Q: The target is a DUF1353 domain-containing protein: MSAFTEKLIVSLEKDGKHWQLEKEFEYYTEIFGDRKYIQIPKGFTTDFASIPKIFHSFIEDRDKYNKAAVVHDYLYSSKMFDRKTSDRIFLEAMEVVGISKFKRYLFYLTVRLFGWLYWRGYV

The starting binder is a nanobody: QVQLVESGGGLVQAGGSLRLSCAASGFLSRITVTHWYRQAPGKEREWVAAIDSVFGFTHYADSVKGRFTISRDNAKNTVYLQMNSLKPEDTAVYYCNVLDDPSDDYEEEYWGQGTQVTVSS

Predicted starting complex, target first:
């Protein structure tokens, strides 16, 4: 059980858009029926842009959302799993941090619809 | 079975405009993403634009941003690509592509036959 073990510690880069991890960050997923560890290294950069900006006002707790978003961004960057699996891990991570069912499924739908663009590097 | 039919292609002078249509027939879910791709002779297929059926969010390749507009008429189950300020480098066969119900990794993907766009200088 348990998916997150540490605080997410990031610093804003000079471009004002990207954030860099100041410490490694871990997530334990059970989506495969057993635990698998996702270890995100210090220095990884993300813009937390897993969902469209219009929905950013729905983010009640930035710390909760950012934890799930950084996992998702890392899975997209590393491609250690396929896109479908990566998106399902994002849904799991949002549930673990307590994002409401309505919001986490809304956010999940957006990555299912548009994640291909980011996965392929089109945007 | 789902069929996609592109139309609206043709010959136009540089600086001109065309509007492409992608009409879907057959059963599609209410959750789709429509893409436009293009392919010039001897080149790899290039992604152009995308729109979803749920939120209507749009995305564009940098090469067409500001000149092309993708839109959707849900009542007609048709997606449009308005192409303005056309350049000779926009010359290609334009293909519409529909990804049906990707929310459950339903990977039914449909392609149209393409419509030729030719931009003369």
């Amino acid at each position: 059980m348990s998916a997150f073990t540490e605080k997410l510690i990031v610093s804003l880069e000079k471009d004002g858009k990207h954030w860099q991890l100041e410490k490694e960050f871990e997530y334990y997923t059970e989506i495969f029926g057993d635990r698998k560890y996702i270890q995100i290294p210090k220095g990884f950069t993300t813009d937390f842009a897993s969902i469209p900006k219009i929905f950013h006002s729905f983010i009640e707790d930035r710390d909760k959302y950012n934890k799930a978003a950084v996992v998702h961004d890392y899975l997209y960057s590393s491609k250690m799993f396929d896109r479908k699996t990566s998106d399902r891990i994002f849904l799991e991570a949002m549930e673990v941090v307590g994002i409401s069912k309505f919001k986490r499924y809304l956010f999940y739908l957006t990555v299912r619809l548009f994640g291909w663009l980011y996965w392929r590097g089109y945007v | 079975q789902v069929q996609l039919v592109e139309s609206g292609g043709g010959l136009v002078q540089a600086g001109g405009s065309l509007r492409l249509s992608c009409a879907a027939s057959g059963f599609l879910s209410r959750i789709t993403v429509t893409h436009w791709y293009r392919q010039a002779p001897g080149k790899e297929r290039e992604w152009v634009a995308a729109i979803d059926s749920v939120f209507g969010f749009t995305h564009y390749a940098d090469s067409v941003k500001g000149r092309f507009t993708i839109s959707r008429d849900n009542a007609k189950n048709t997606v449009y690509l308005q192409m303005n300020s056309l350049k000779p480098e926009d010359t290609a066969v334009y293909y519409c592509n529909v990804l049906d119900d990707p929310s459950d990794d339903y990977e039914e993907e449909y392609w149209g036959q393409g419509t030729q766009v030719t931009v003369s200088s």

Where do they meet?

A: On a largely helical, hydrophobic patch around target Leu113, Phe114 and Leu117. The binder's CDR2 loop supplies much of the contact, joined by CDR1, CDR3 and framework Trp47. Numbering is sequential along each chain, not an antibody scheme. The structures and all effects on binding are computed, not measured.

Q: What happens with F55N and S103T?

A: Binder Phe55, in CDR2, rests against the target's Phe55, Leu106, Leu109, Thr110 and Leu113, while Ser103 in CDR3 grazes target Tyr108 and Arg112. Predicted affinity is far lower, with no reliable binding pose. A small, polar asparagine probably covers that greasy surface poorly, though the swaps are not separated.

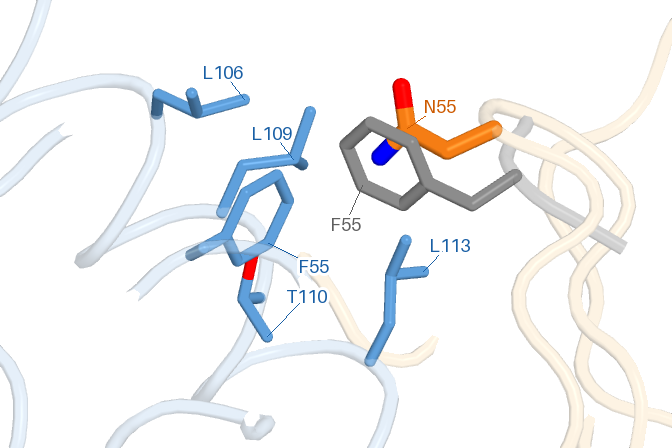
F55N beside target Phe55, Leu109 and Leu113, with the old side chain gray, the new one orange and target residues blue. Throughout, dashed lines are the polar contacts of just the one model drawn; only those that persist from model to model count as bonds in the text.

Q: And F57R with E109Q?

A: Binder Phe57, in CDR2, contacts target Pro52, Ile54, Phe55 and Phe114. Glu109 in CDR3 has no lasting partner. This mutant is predicted to bind much worse and cannot be placed with confidence. The likely problem is arginine's charge among nonpolar neighbours.

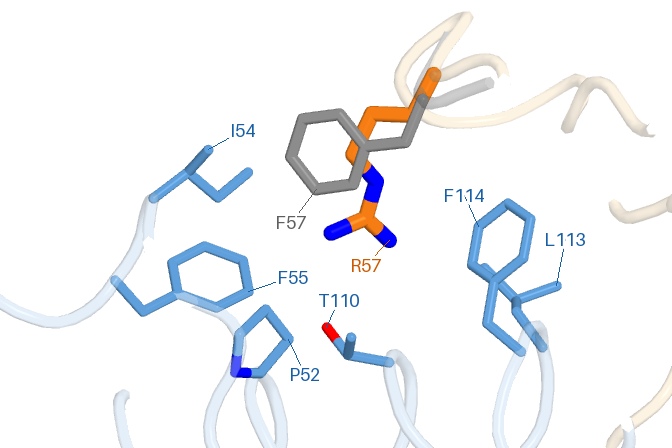
F57R near target Pro52, Ile54, Phe55 and Phe114.

Q: What about V33I and F55H?

A: Val33 in CDR1 touches target Leu113, part of the patch beneath binder Phe55. The predicted loss is large, and the pose is uncertain. Histidine keeps a ring but is smaller and more polar than phenylalanine, which may suit the leucines badly. This pair alone cannot show which swap is responsible.

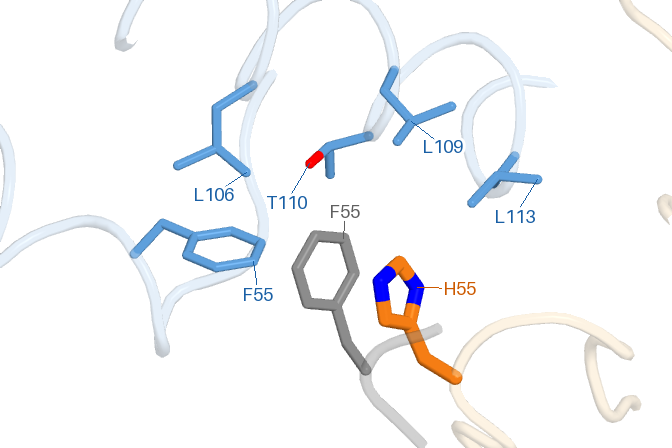
F55H with target Phe55, Leu106, Leu109 and Leu113.

Q: What does F57R do by itself?

A: It replaces the ring lying against target Pro52, Ile54, Phe55 and Phe114, leaving binder Glu109 alone. Predicted affinity is much lower than the starting design's, and no dependable pose emerges. Arginine is therefore enough for the loss, plausibly because burying its charge is costly.

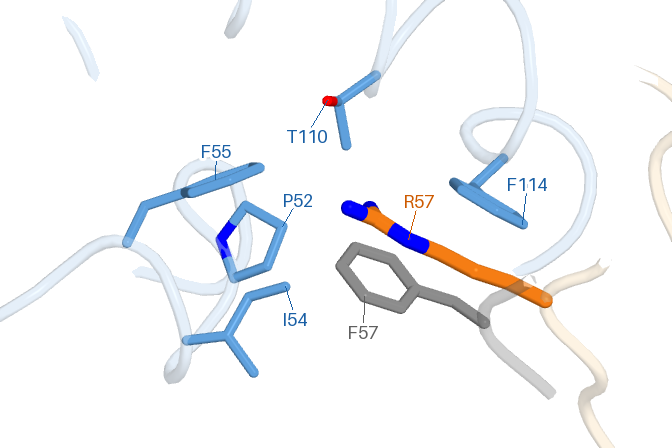
F57R alongside target Ile54, Phe55 and Phe114.

Q: How about H35V with F55M?

A: His35 in CDR1 brushes target Trp116 and Leu117, and binder Phe55 covers the patch around target Leu109. The mutant is predicted to bind worse, again without a trustworthy pose, so the start remains the running best. Methionine is hydrophobic, which hints that phenylalanine's flat shape matters too, but H35V could also be the cause.

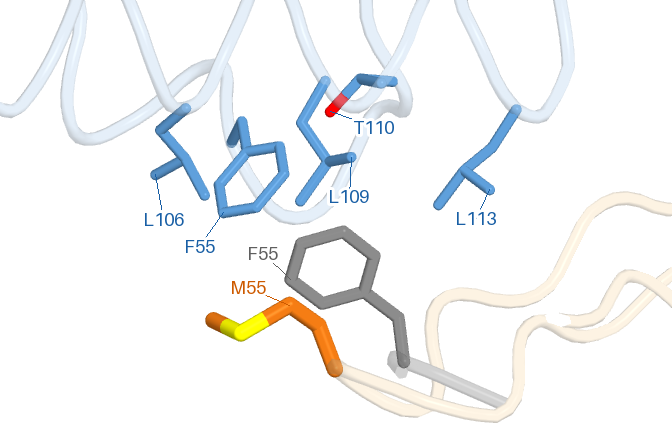
F55M among target Phe55, Leu106, Leu109 and Leu113.

Q: What comes of D101F?

A: Asp101 in CDR3 makes no consistent contact with the target. The swap brings a predicted gain and becomes the running best. Phe101 lies against target Arg112 and Leu113, probably extending the hydrophobic interface, since a ring can pack against arginine as well as leucine.

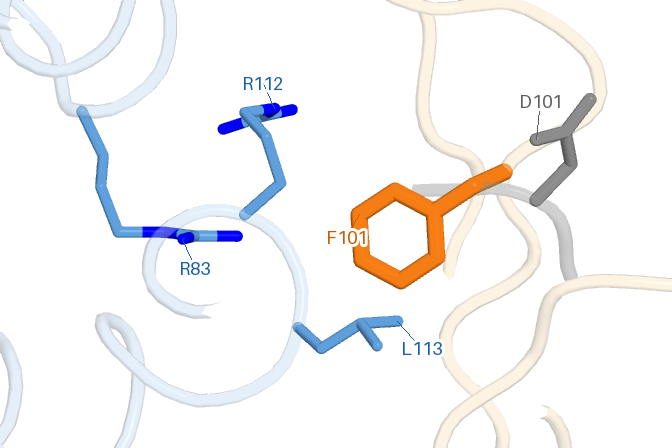
D101F near target Arg83, Arg112 and Leu113.

Q: On that background, what do L99I and F101W do?

A: In CDR3, Leu99 touches target Trp116, and Phe101 touches target Arg112 and Leu113. Predicted affinity is about the same, so neither swap is kept. Trp101 retains the same partners, Ile99 loses steady contact, and binder Asp104 gains a hydrogen bond to target Tyr108. These changes may offset each other, or each may matter little.

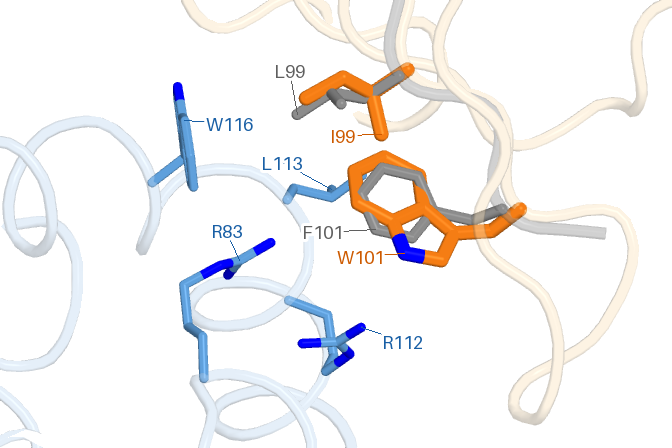
F101W and L99I with target Arg112, Leu113 and Trp116.

Q: And D105M with E107L?

A: Both sit in CDR3. Asp105 lightly contacts target Lys84 and Arg88, while Glu107 forms salt bridges with target Arg83 and Arg112. The result is a large predicted loss, with no well-defined pose. This basic part of the target seems to need acidic partners. Glu107 is the likelier contributor, but both charges go at once.

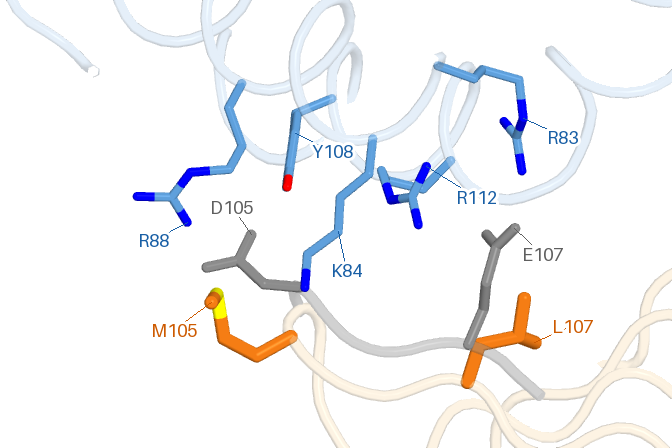
D105M and E107L beside target Arg83, Lys84, Arg88 and Arg112.

Q: What does F57R do with Phe101 in place?

A: Binder Phe57 still meets target Pro52, Ile54, Phe55 and Phe114. The mutant is predicted to bind far worse than the running best, and its placement is unreliable. The added CDR3 contact apparently cannot compensate for a charge here.

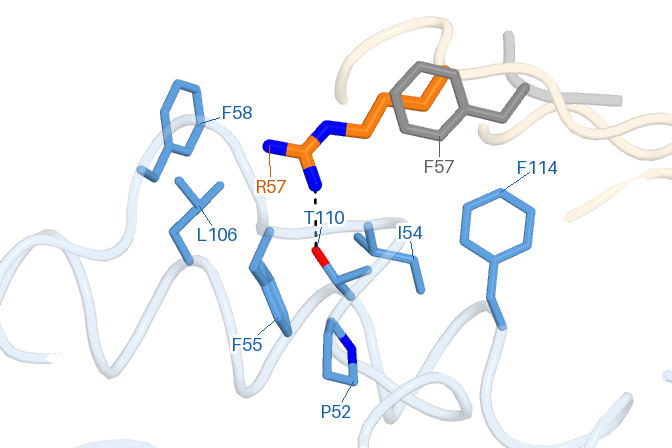
F57R with target Pro52, Ile54, Phe55 and Phe114.

Q: What about A50S and F57I?

A: Ala50 in CDR2 has no stable contact, and binder Phe57 sits on that same nonpolar cluster. Predicted affinity is higher, and both swaps join D101F in the running best. Ile57 keeps the ring's partners, while Ser50 just reaches target Leu117. Position 57 thus appears to need hydrophobicity more than aromaticity, although neither swap can take sole credit.

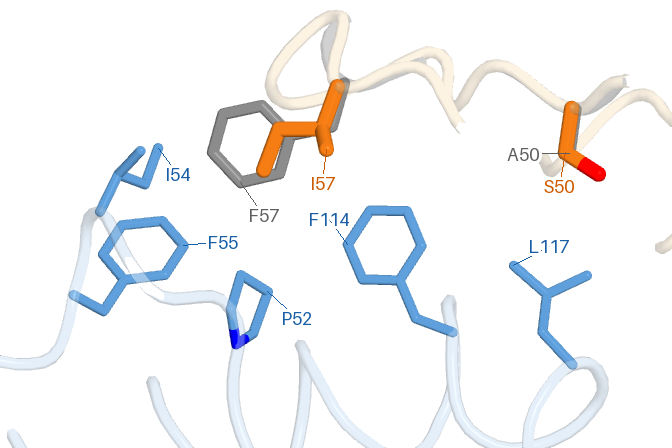
F57I and A50S near target Ile54, Phe55, Phe114 and Leu117.

Q: How does V33F fare?

A: Binder Val33 leans on target Leu113. Predicted affinity is far lower with phenylalanine, and there is no convincing pose to inspect. The ring may be too bulky for the space beside that leucine.

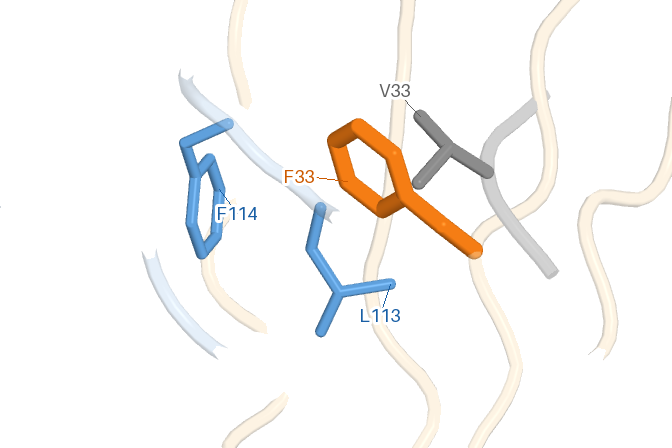
V33F beside target Leu113 and Phe114.

Q: And D104M?

A: Asp104 in CDR3 only skims target Tyr108 and Arg112. This mutant is predicted to bind better and takes over as the running best. Met104 nestles against target Tyr105, Tyr108 and Leu109, with a backbone hydrogen bond to Arg112. Binder Phe55 gains contact with target Phe114, and binder Asp105 trades a backbone hydrogen bond to target Lys84 for a hydrogen bond to Tyr108. A flexible, nonpolar side chain probably fits this helix face better than a short, charged one.

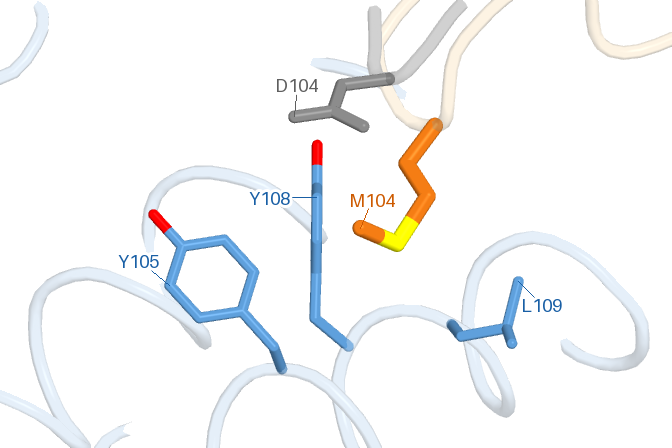
D104M with target Tyr105, Tyr108 and Leu109.

Q: What follows from M104D with E109D?

A: Binder Met104 covers target Tyr105, Tyr108 and Leu109, whereas binder Glu109 has no regular partner. There is a predicted loss, so the running best stands. Asp104 makes only glancing contact and Asp109 nothing steady. Binder Asp105 switches back from target Tyr108 to Lys84, and binder Val54 loses its packing on target Leu113. Since this largely mirrors D104M, removing methionine is the likely cause.

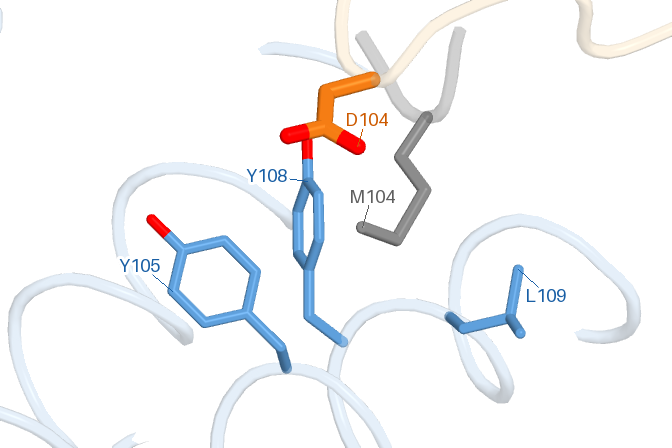
M104D next to target Tyr105, Tyr108 and Leu109.

Q: What about D52E and H59K?

A: In CDR2, Asp52 lies against target Leu113 and Phe114, and His59 against target Phe114 and Leu117. Predicted affinity is much lower. The binder adopts a different pose, in which Glu52 hydrogen-bonds to target Tyr118 and both new residues touch target Val123. Longer charged side chains may not fit the original arrangement, though their separate effects are unknown.

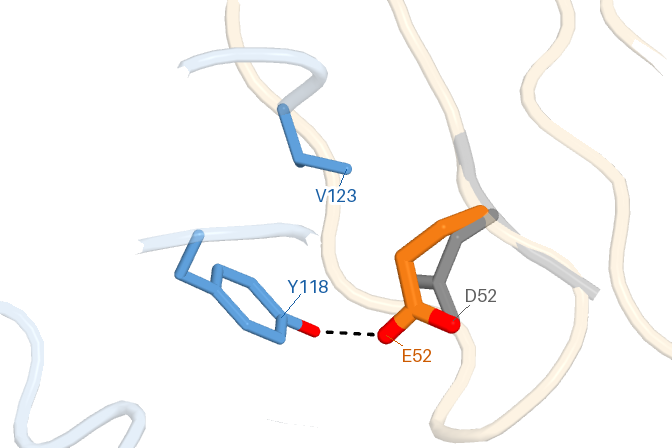
D52E near target Tyr118 and Val123, with the old binder laid onto the mutant's pose.

Q: And T32S with V33I?

A: In CDR1, Thr32 grazes target Leu113 and Val33 rests on it. The pair gives a predicted gain and is carried forward. Ser32 stays in light contact, while Ile33 reaches target Phe114 as well as Leu113. Binder His35 and Ser50 now settle against target Leu117, and binder His59 against target Val123. Isoleucine may fill a gap too small for phenylalanine, though T32S could contribute. This also suggests that F55H drives the loss in the earlier V33I mutant.

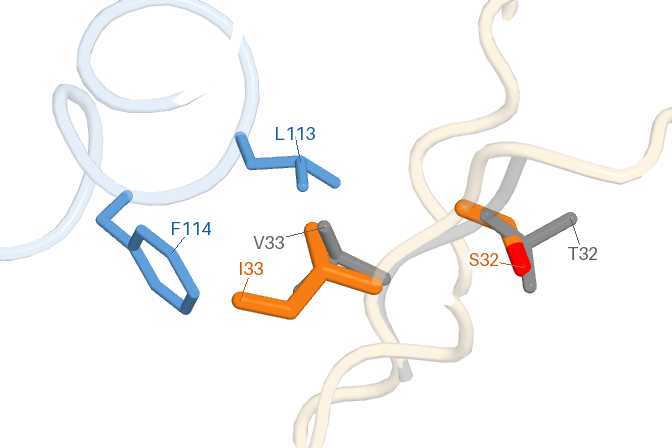
V33I and T32S beside target Leu113 and Phe114.

Q: Which design is best overall?

A: The one carrying T32S, V33I, A50S, F57I, D101F and D104M. It has a confidently modelled interface and is predicted to bind far better than the start.

Its sequence is: QVQLVESGGGLVQAGGSLRLSCAASGFLSRISITHWYRQAPGKEREWVASIDSVFGITHYADSVKGRFTISRDNAKNTVYLQMNSLKPEDTAVYYCNVLDFPSMDYEEEYWGQGTQVTVSS

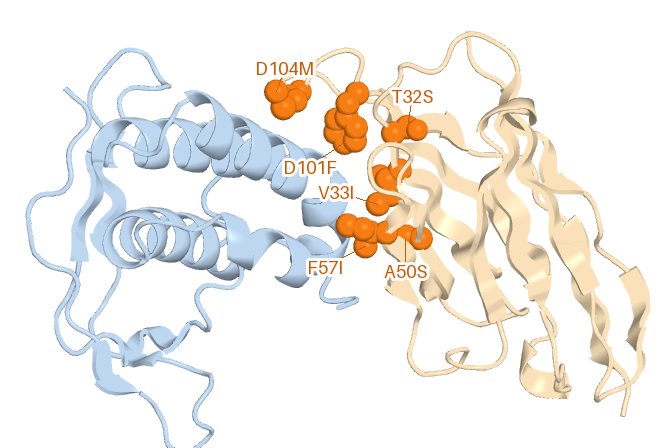
The whole final complex, with the target pale blue, the binder pale orange and side chains that differ from the start as orange spheres.

Q: What does this target want from a binder?

A: The predictions favor well-fitted hydrophobic cover over target Leu109, Leu113 and Phe114. On the binder, that means isoleucine at 33, phenylalanine at 55, a nonpolar residue such as isoleucine at 57, an aromatic ring at 101, and methionine at 104 reaching target Tyr105 and Tyr108. Binder His35, Tyr37, Trp47 and Leu99 cover the adjoining stretch around target Trp116, Leu117 and Tyr122.

They also favor keeping binder Asp52 and His59, along with the acidic Asp105 and Glu107 facing target Arg83, Lys84 and Arg112. The clearest things to avoid in the binder are arginine at 57 and phenylalanine at 33. Paired swaps also argue against polar residues at 55, longer charged side chains at 52 and 59 together, and removing both acids at 105 and 107.